Designing a minibinder against a ferric siderophore reductase domain protein

The target is a ferric siderophore reductase C-terminal domain-containing protein from Actinomycetes, possibly just one domain of it: MNDQLAAFGPFFGVVRHEDSSAAPWRPMTELADDPSVLAARVDRVRSALAASGQRRPEQIDGRVAASVAHLGLVARLIAPMIGTAALGEPVSWSLADLSWQDQLGGPYPLAVSTSASAGPPAVEAITEAFGPFGVSPKVLWGNVGSAANSAAKQIVQARPDLTGLARKAADAVLADSRVDGGVLRSGPAFRRNSCCLIYQLADGAGGYCGDCVLTAPG

The starting binder has 66 residues: MATIVVERVKDPKTGKTTLVASFDGDGTSLTLSIPDDADEDAKKAAVYIMYLIGFISNSRFEVEYR

Predicted structure:
């Protein structure tokens, strides 16, 4: 399973908990249960944005940093979720099923338990934990939709024979009414009705998400 | 195929080095430049942001260190 997932792209690979039960692995529930963990990760994103623009962190819109951090956290979960569904083994992970390493420089390492846990879906729990950061729910759930569409696109590019299953899995995510009213569908015409706010990184150049409403007035 | 290029660029006048991460895909272009003397976590986060841009872009991408 993991070798097939990793072949879809850098956001897809996962390991089993039995291979990851020791340090440096941390329980992913901390992202919902300990506000300082999430805030610290958002602060590191904000600092990178500030340093890139030769600004102080206070000059960076906190909503931009929070939206970027949110996208990164949920994309890393949605990618393998869509990947496993495309391979015929759909999953629904809660944060209690997951361990992670709080790393930067690339997609963070993710480990999955073999046992099912009760609880809200991990993507929902993380998205709700971002409530205090001032990013509208429309933007946050738009990030979820973008991640689902992007995951399917990368699966299709790597394995065109999985197109039907990959798009079906992404469309299931997009059917959630919180994602732009549940009306979006995966594929080349995908466009979210909100922006992930990443365009504020550019000094006048376009830095929009590829599926952002601000990038496709064509 | 789009490429995210990560490289260190030295200013010959000041001697200062900048870590530059750039992406130039189908109609999408972004560059993040961060001083090489910035905090290591901040530099790693800048590269991570470029991975996110690659993931959500309409282009398949790879990352190339120079």
């Amino acid at each position: 399973m993991n070798d097939q997932l990793a072949a879809f792209g850098p956001f897809f690979g996962v390991v089993r908990h039995e291979d990851s039960s020791a340090a440096p692995w941390r329980p992913m529930t901390e992202l919902a249960d300990d506000p300082s963990v999430l805030a610290a990760r958002v602060d590191r994103v904000r600092s990178a944005l500030a340093a890139s623009g030769q600004r102080r962190p206070e000059q960076i819109d906190g909503r931009v940093a929070a939206s970027v951090a949110h996208l990164g956290l949920v994309a890393r979960l949605i990618a393998p979720m869509i990947g496993t569904a495309a391979l015929g083994e759909p999953v629904s992970w809660s944060l209690a099923d997951l361990s992670w390493q709080d790393q930067l420089g690339g997609p963070y390492p993710l480990a999955v338990s073999t046992s099912a846990s009760a609880g809200p879906p991990a993507v929902e729990a993380i998205t709700e934990a971002f409530g205090p950061f001032g990013v509208s729910p429309k933007v946050l759930w738009g990030n979820v939709g973008s991640a689902a569409n992007s995951a399917a696109k990368q699966i299709v590019q790597a394995r065109p024979d999985l197109t039907g299953l990959a798009r079906k899995a992404a469309d299931a995510v997009l059917a959630d009414s919180r994602v732009d009213g549940g009306v979006l569908r995966s594929g080349p015409a995908f466009r979210r009705n909100s922006c992930c706010l990443i365009y504020q990184l550019a000094d006048g150049a376009g830095g929009y998400c590829g599926d952002c409403v601000l990038t496709a007035p064509g | 195929m789009a490429t995210i290029v990560v490289e260190r660029v030295k200013d010959p006048k000041t001697g200062k080095t900048t870590l530059v991460a750039s992406f130039d895909g189908d109609g999408t272009s972004l560059t993040l430049s961060i001083p090489d003397d910035a905090d290591e976590d901040a530099k790693k986060a800048a590269v991570y942001i470029m991975y996110l841009i690659g993931f959500i872009s309409n282009s398949r991408f790879e990352v190339e260190y120079r």

The site combines a largely nonpolar surface around the target's F11, L49, L71 and I198, a loop running from L104 to P107, and a helix bearing S150, K153, Q154 and Q157. The binder lays its helix across this site, flanked by strands and a loop.

The structures and binding effects described here may be plausible, but all are computed and none is measured. Each candidate is made from, and compared with, the best design so far, called the incumbent.

1. What happens with I49V/R60Y, in the binder's helix and the following loop? The modelled interface deteriorates sharply. In the incumbent, I49 rests on the target's L49 and R60 on its Q157, but the candidate cannot be placed reliably. Valine offers less nonpolar surface and tyrosine removes a flexible, charged side chain; either could be responsible.

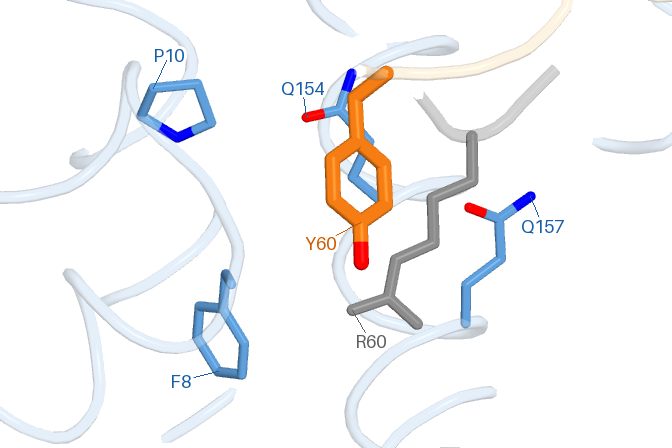
R60Y, overlaid on the earlier pose near target F8, P10, Q154 and Q157, with the old side chain gray, the new one orange and target residues blue. These views use one predicted model apiece and draw its polar contacts as dashes; only those that persist from model to model count as bonds in the text.

2. Does T17M, on the binder's second strand, make a difference? The modelled interface is essentially unchanged. Neither threonine nor methionine keeps steady contact with the target, so the longer side chain presumably has nothing there to act on.

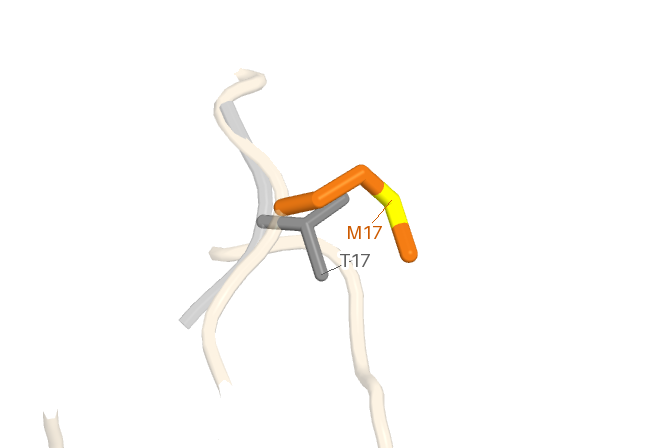
T17M, with no target residue close enough to draw.

3. How does the binder's helix take Y51E? The modelled interface deteriorates. Tyrosine lies against the target's P10, F11, G106 and P107, whereas the glutamate candidate has no dependable pose. Aromatic rings pack well against proline and phenylalanine, and a carboxylate is probably a poor substitute in such nonpolar surroundings.

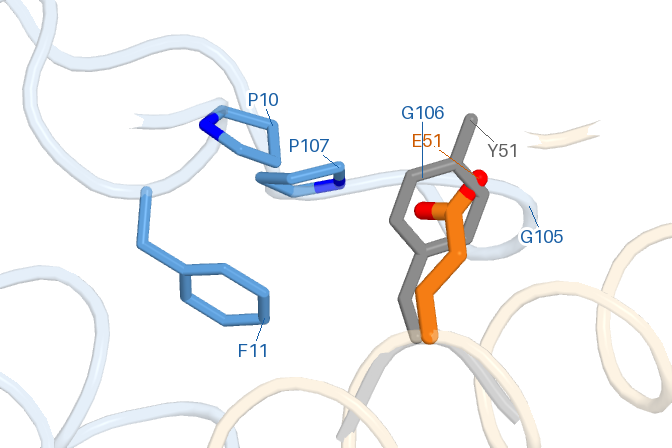
Y51E beside target P10, F11, G105, G106 and P107.

4. What about L32P, on the binder's third strand? There is a large deterioration in the modelled interface. Leucine only grazes the target's S52, yet with proline the binder's position becomes uncertain. Proline lacks an amide hydrogen and restricts the backbone, so it may distort the strand, where neighbouring S33 hydrogen-bonds to the target's S52.

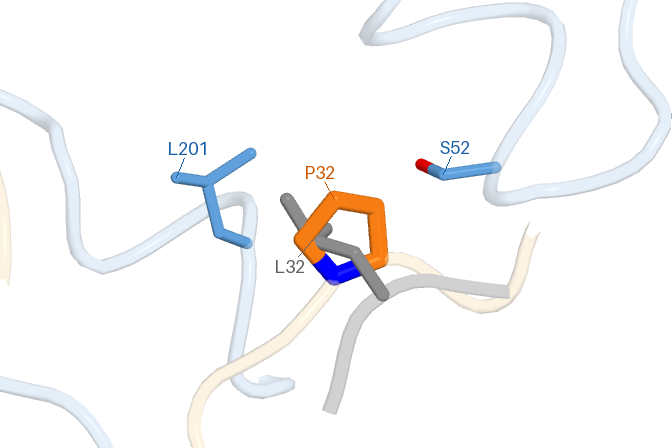
L32P near target S52 and L201.

5. What does Y65R do on the binder's fourth strand? It leaves the modelled interface about level. Tyrosine hardly reaches the target's G105, while arginine hydrogen-bonds to that residue's backbone. Binder L30, L32 and I49 also gain packing, but these additions bring no clear predicted benefit, and the incumbent stays.

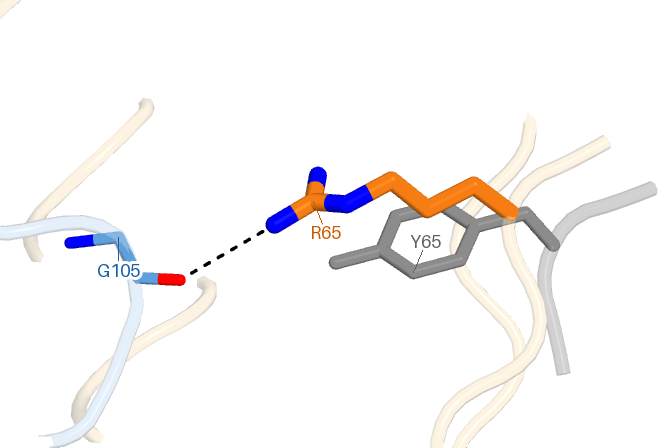
Y65R beside target G105.

6. How does L32T fare on the third strand? The modelled interface deteriorates. Threonine turns leucine's glancing contact with the target's S52 into a hydrogen bond, and binder R60 gains contact with the target's A158. These gains do not explain the result; perhaps leucine's nonpolar bulk matters more than a polar bond.

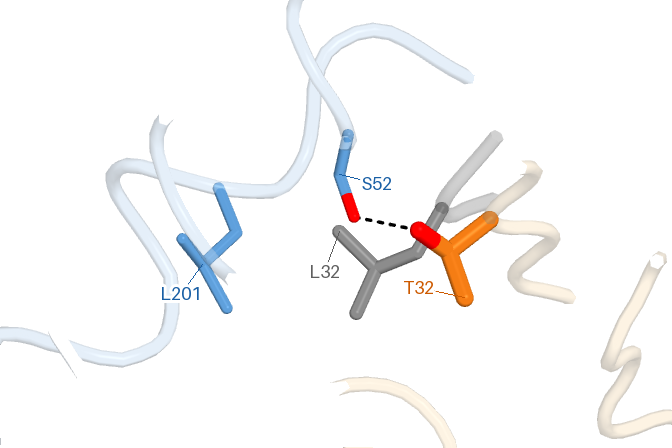
L32T near target S52 and L201.

7. And L32G, which removes that side chain altogether? Again the modelled interface deteriorates. Glycine makes no steady target contact, and binder V47 loses the target's G105, although binder N58 and R60 gain contacts. With proline, threonine and glycine all falling short, leucine plausibly helps hold the binder's strand and helix in place.

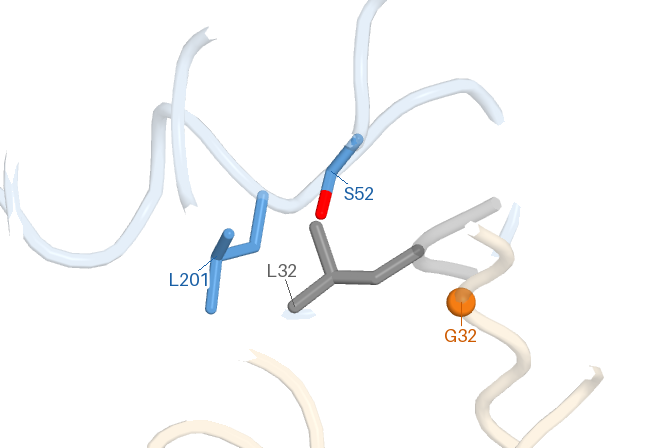
L32G near target S52 and L201.

8. What follows from K44V, early in the binder's helix? This candidate's modelled interface deteriorates. Lysine lies against the target's L104 and G105, with a backbone-to-backbone hydrogen bond to G105. Valine keeps only L104, and binder V47 also leaves G105, despite new packing elsewhere. A β-branched side chain may make this stretch fit the target's loop less well.

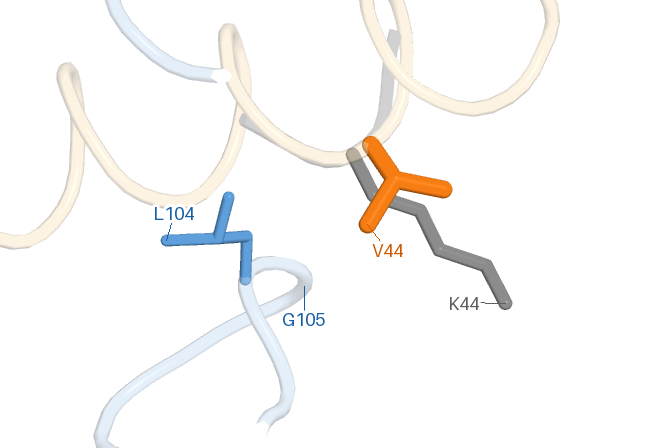
K44V beside target L104 and G105.

9. What comes of N58G, in the loop after the binder's helix? The modelled interface improves greatly, and this candidate becomes the incumbent. Asparagine hydrogen-bonds to the target's K153 and the backbone of its G210; glycine instead bonds through its own backbone to the target's Q157. Binder I56 gains a backbone hydrogen bond to the target's S150, R60 bonds to the backbone of the target's A7, and binder Y51 reaches the target's G105. A smaller residue seems to let the loop settle differently.

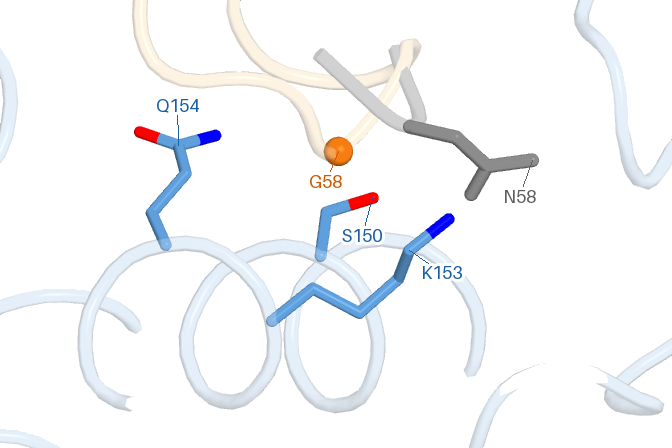
N58G, with the old binder overlaid on the new pose, near target S150, K153 and Q154.

10. Does I56A, near the end of the binder's helix, change matters? The modelled interface holds steady. Alanine gives up isoleucine's packing on the target's L71 and S146 but retains the backbone hydrogen bond to S150. That bond may count for more than the side chain. The incumbent keeps isoleucine.

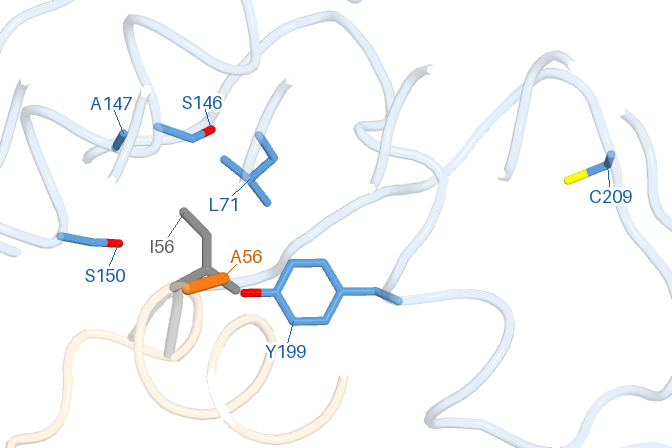
I56A among target L71, S146, A147, S150, Y199 and C209.

11. What is the effect of K44Y/G54F, both in the binder's helix? The modelled interface deteriorates severely. In the incumbent, K44 meets the target's L104 and G105, and G54 just brushes its Q154; the candidate yields no trustworthy pose. A ring replacing glycine could crowd the interface, but tyrosine could also disturb the contact with the target's loop, and the effects cannot be separated.

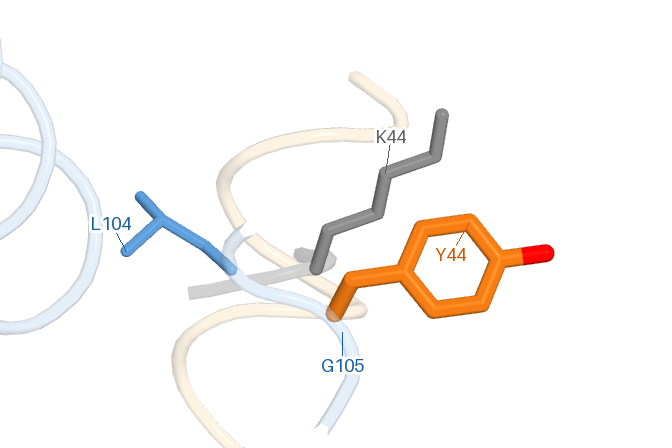
K44Y beside target L104 and G105.

12. Where does A46L/Y48T, in the middle of that helix, lead? The modelled interface improves, giving a new incumbent. Y48 hydrogen-bonds to the target's R41 and the backbone of G72, and packs against G72, L104, G106 and P107. Threonine trades all this for hydrogen bonds to the backbone of the target's G105 and G106. L46 only skims the target's A48 and S52, while binder L52 gains the target's I198. A short polar side chain may suit the exposed loop backbone, but the credit belongs to the pair.

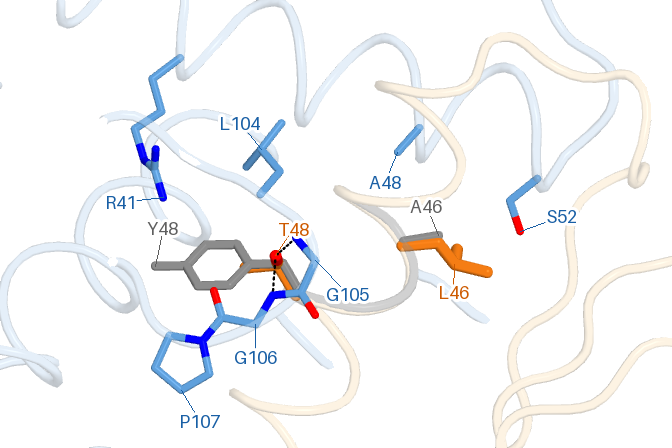
A46L/Y48T near target R41, A48, S52 and L104 to P107.

13. What does K44A/S59D do, in the binder's helix and loop? The modelled interface barely moves. Alanine retains the packing on the target's L104 and the backbone bond to G105 that valine lost, suggesting that lysine's charge is dispensable. Where S59 makes only light contact, aspartate forms a salt bridge with the target's K153 and a hydrogen bond to Q157, but binder G58 loses its own bond to Q157.

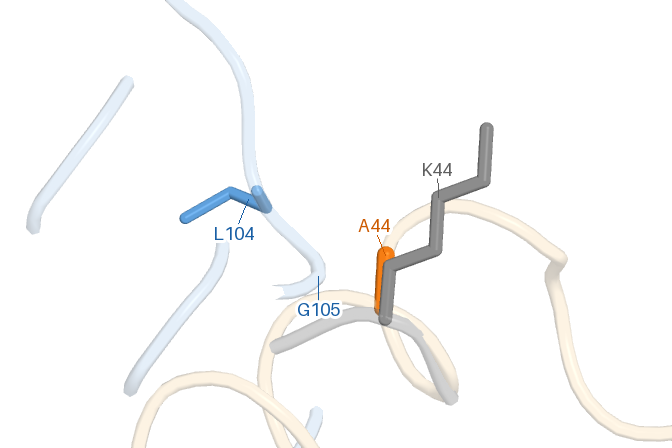
K44A beside target L104 and G105.

14. How does the helix respond to K44A/I56A? The modelled interface stays much the same. A44 again preserves the backbone bond to the target's G105. A56 leaves the target's L71 and S146, keeps its bond to S150, and gains packing and a backbone bond with Y199. Both positions appear to tolerate a small side chain while their backbone bonds survive.

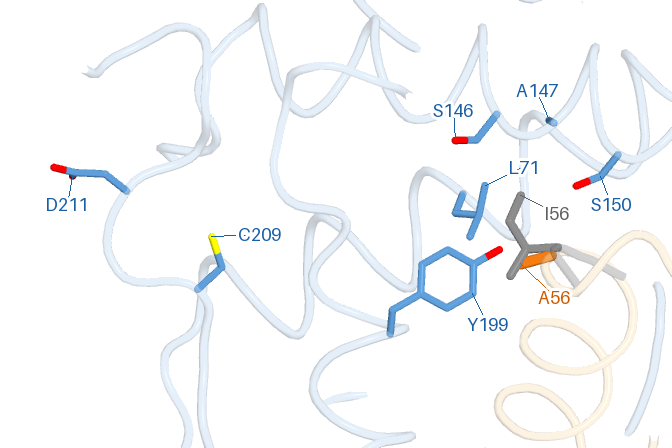
I56A among target L71, S146, A147, S150, Y199, C209 and D211.

15. What does the loop mutation S59D do alone? No real change appears in the modelled interface. Aspartate again pairs with the target's K153 and bonds to Q157, adding a backbone bond to Q154. Meanwhile binder G58 loses the target's Q157 and binder L52 its I198. Gains and losses may cancel, and an exposed salt bridge often contributes little.

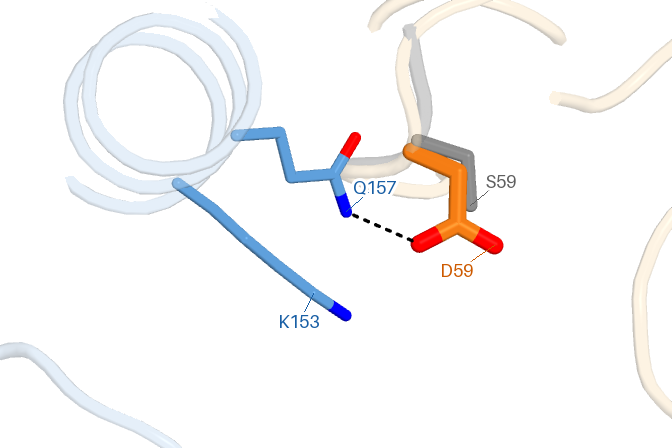
S59D beside target K153 and Q157.

16. What happens with T48D/G58S, in the binder's helix and loop? The modelled interface is comparable, so the incumbent remains. Aspartate keeps threonine's bonds to the backbone of the target's G105 and G106 and adds packing on L104 and G105. Serine shifts the loop's backbone bond from the target's Q157 to Q154, and the bond to its S150 passes from binder I56 to F55. Small alternatives seem acceptable at both positions, at least together.

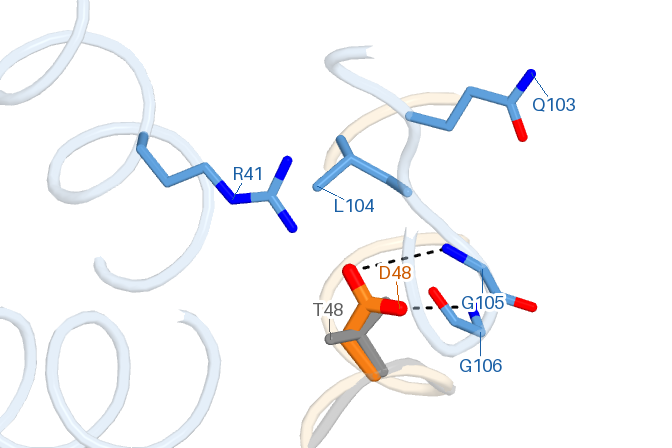
T48D near target R41, Q103, L104, G105 and G106.

17. How does V47A/S57K, both in the binder's helix, compare? The modelled interface deteriorates steeply. Alanine still touches the target's G105, as valine does. Serine barely meets the target's K153, whereas lysine lies against Y199. Binder D41, F55 and F61 lose contact with the target's R44, F12 and F11, respectively. Losses so scattered suggest a shifted binder, though neither mutation can be singled out.

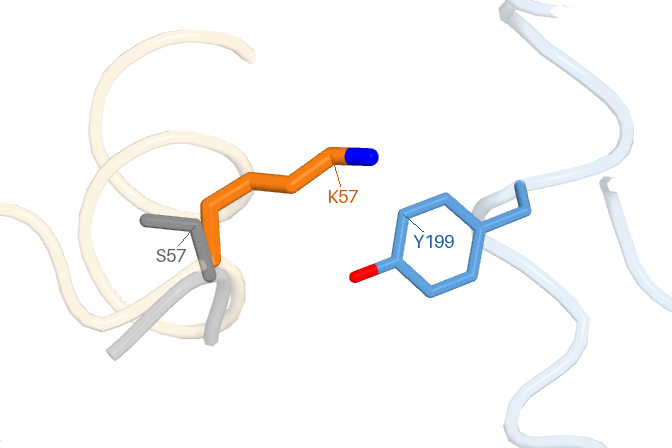
S57K beside target Y199.

The best design overall is candidate 12, carrying A46L/Y48T/N58G: MATIVVERVKDPKTGKTTLVASFDGDGTSLTLSIPDDADEDAKKALVTIMYLIGFISGSRFEVEYR

Its modelled interface improves greatly on the starting one, and its pose is predicted with confidence.

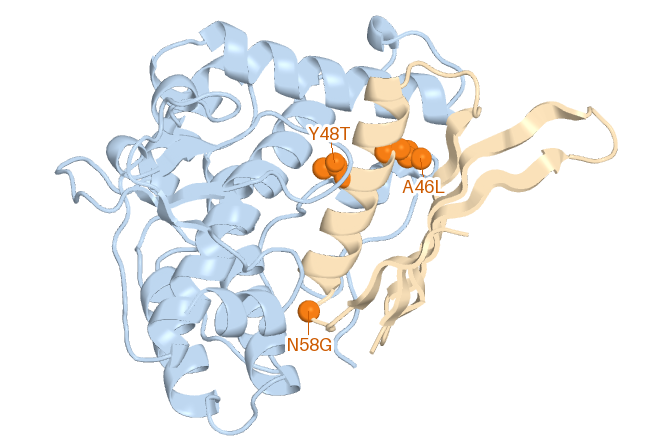
The final complex, with the target pale blue, the binder pale orange and side chains that differ from the start as orange spheres.

What does this target want from a binder? The predictions favor a helix with a nonpolar face. Binder Y51 supplies an aromatic ring against the target's P10, F11 and P107. Binder I49, L52 and I53 cover the surface around the target's L49, L71 and I198, and F55 sits among its F11, F12, A75, A79 and A147. Of these five, only Y51 is tested alone, so the others' roles are inferred from contacts.

Around that face, the predictions favor hydrogen bonds involving backbone atoms. The target's G105 and G106 suit lysine or alanine at binder position 44 and a short polar residue at 48, seen here alongside L46. Its S150 to Q157 stretch suits a small residue at binder position 58, with glycine the best supported, while position 56 accepts isoleucine or alanine.

The predictions also favor keeping binder L32 and avoiding glutamate at 51, valine at 44, and the pairs I49V/R60Y, K44Y/G54F and V47A/S57K. Extra polar contacts from binder positions 59 and 65 bring no clear predicted gain.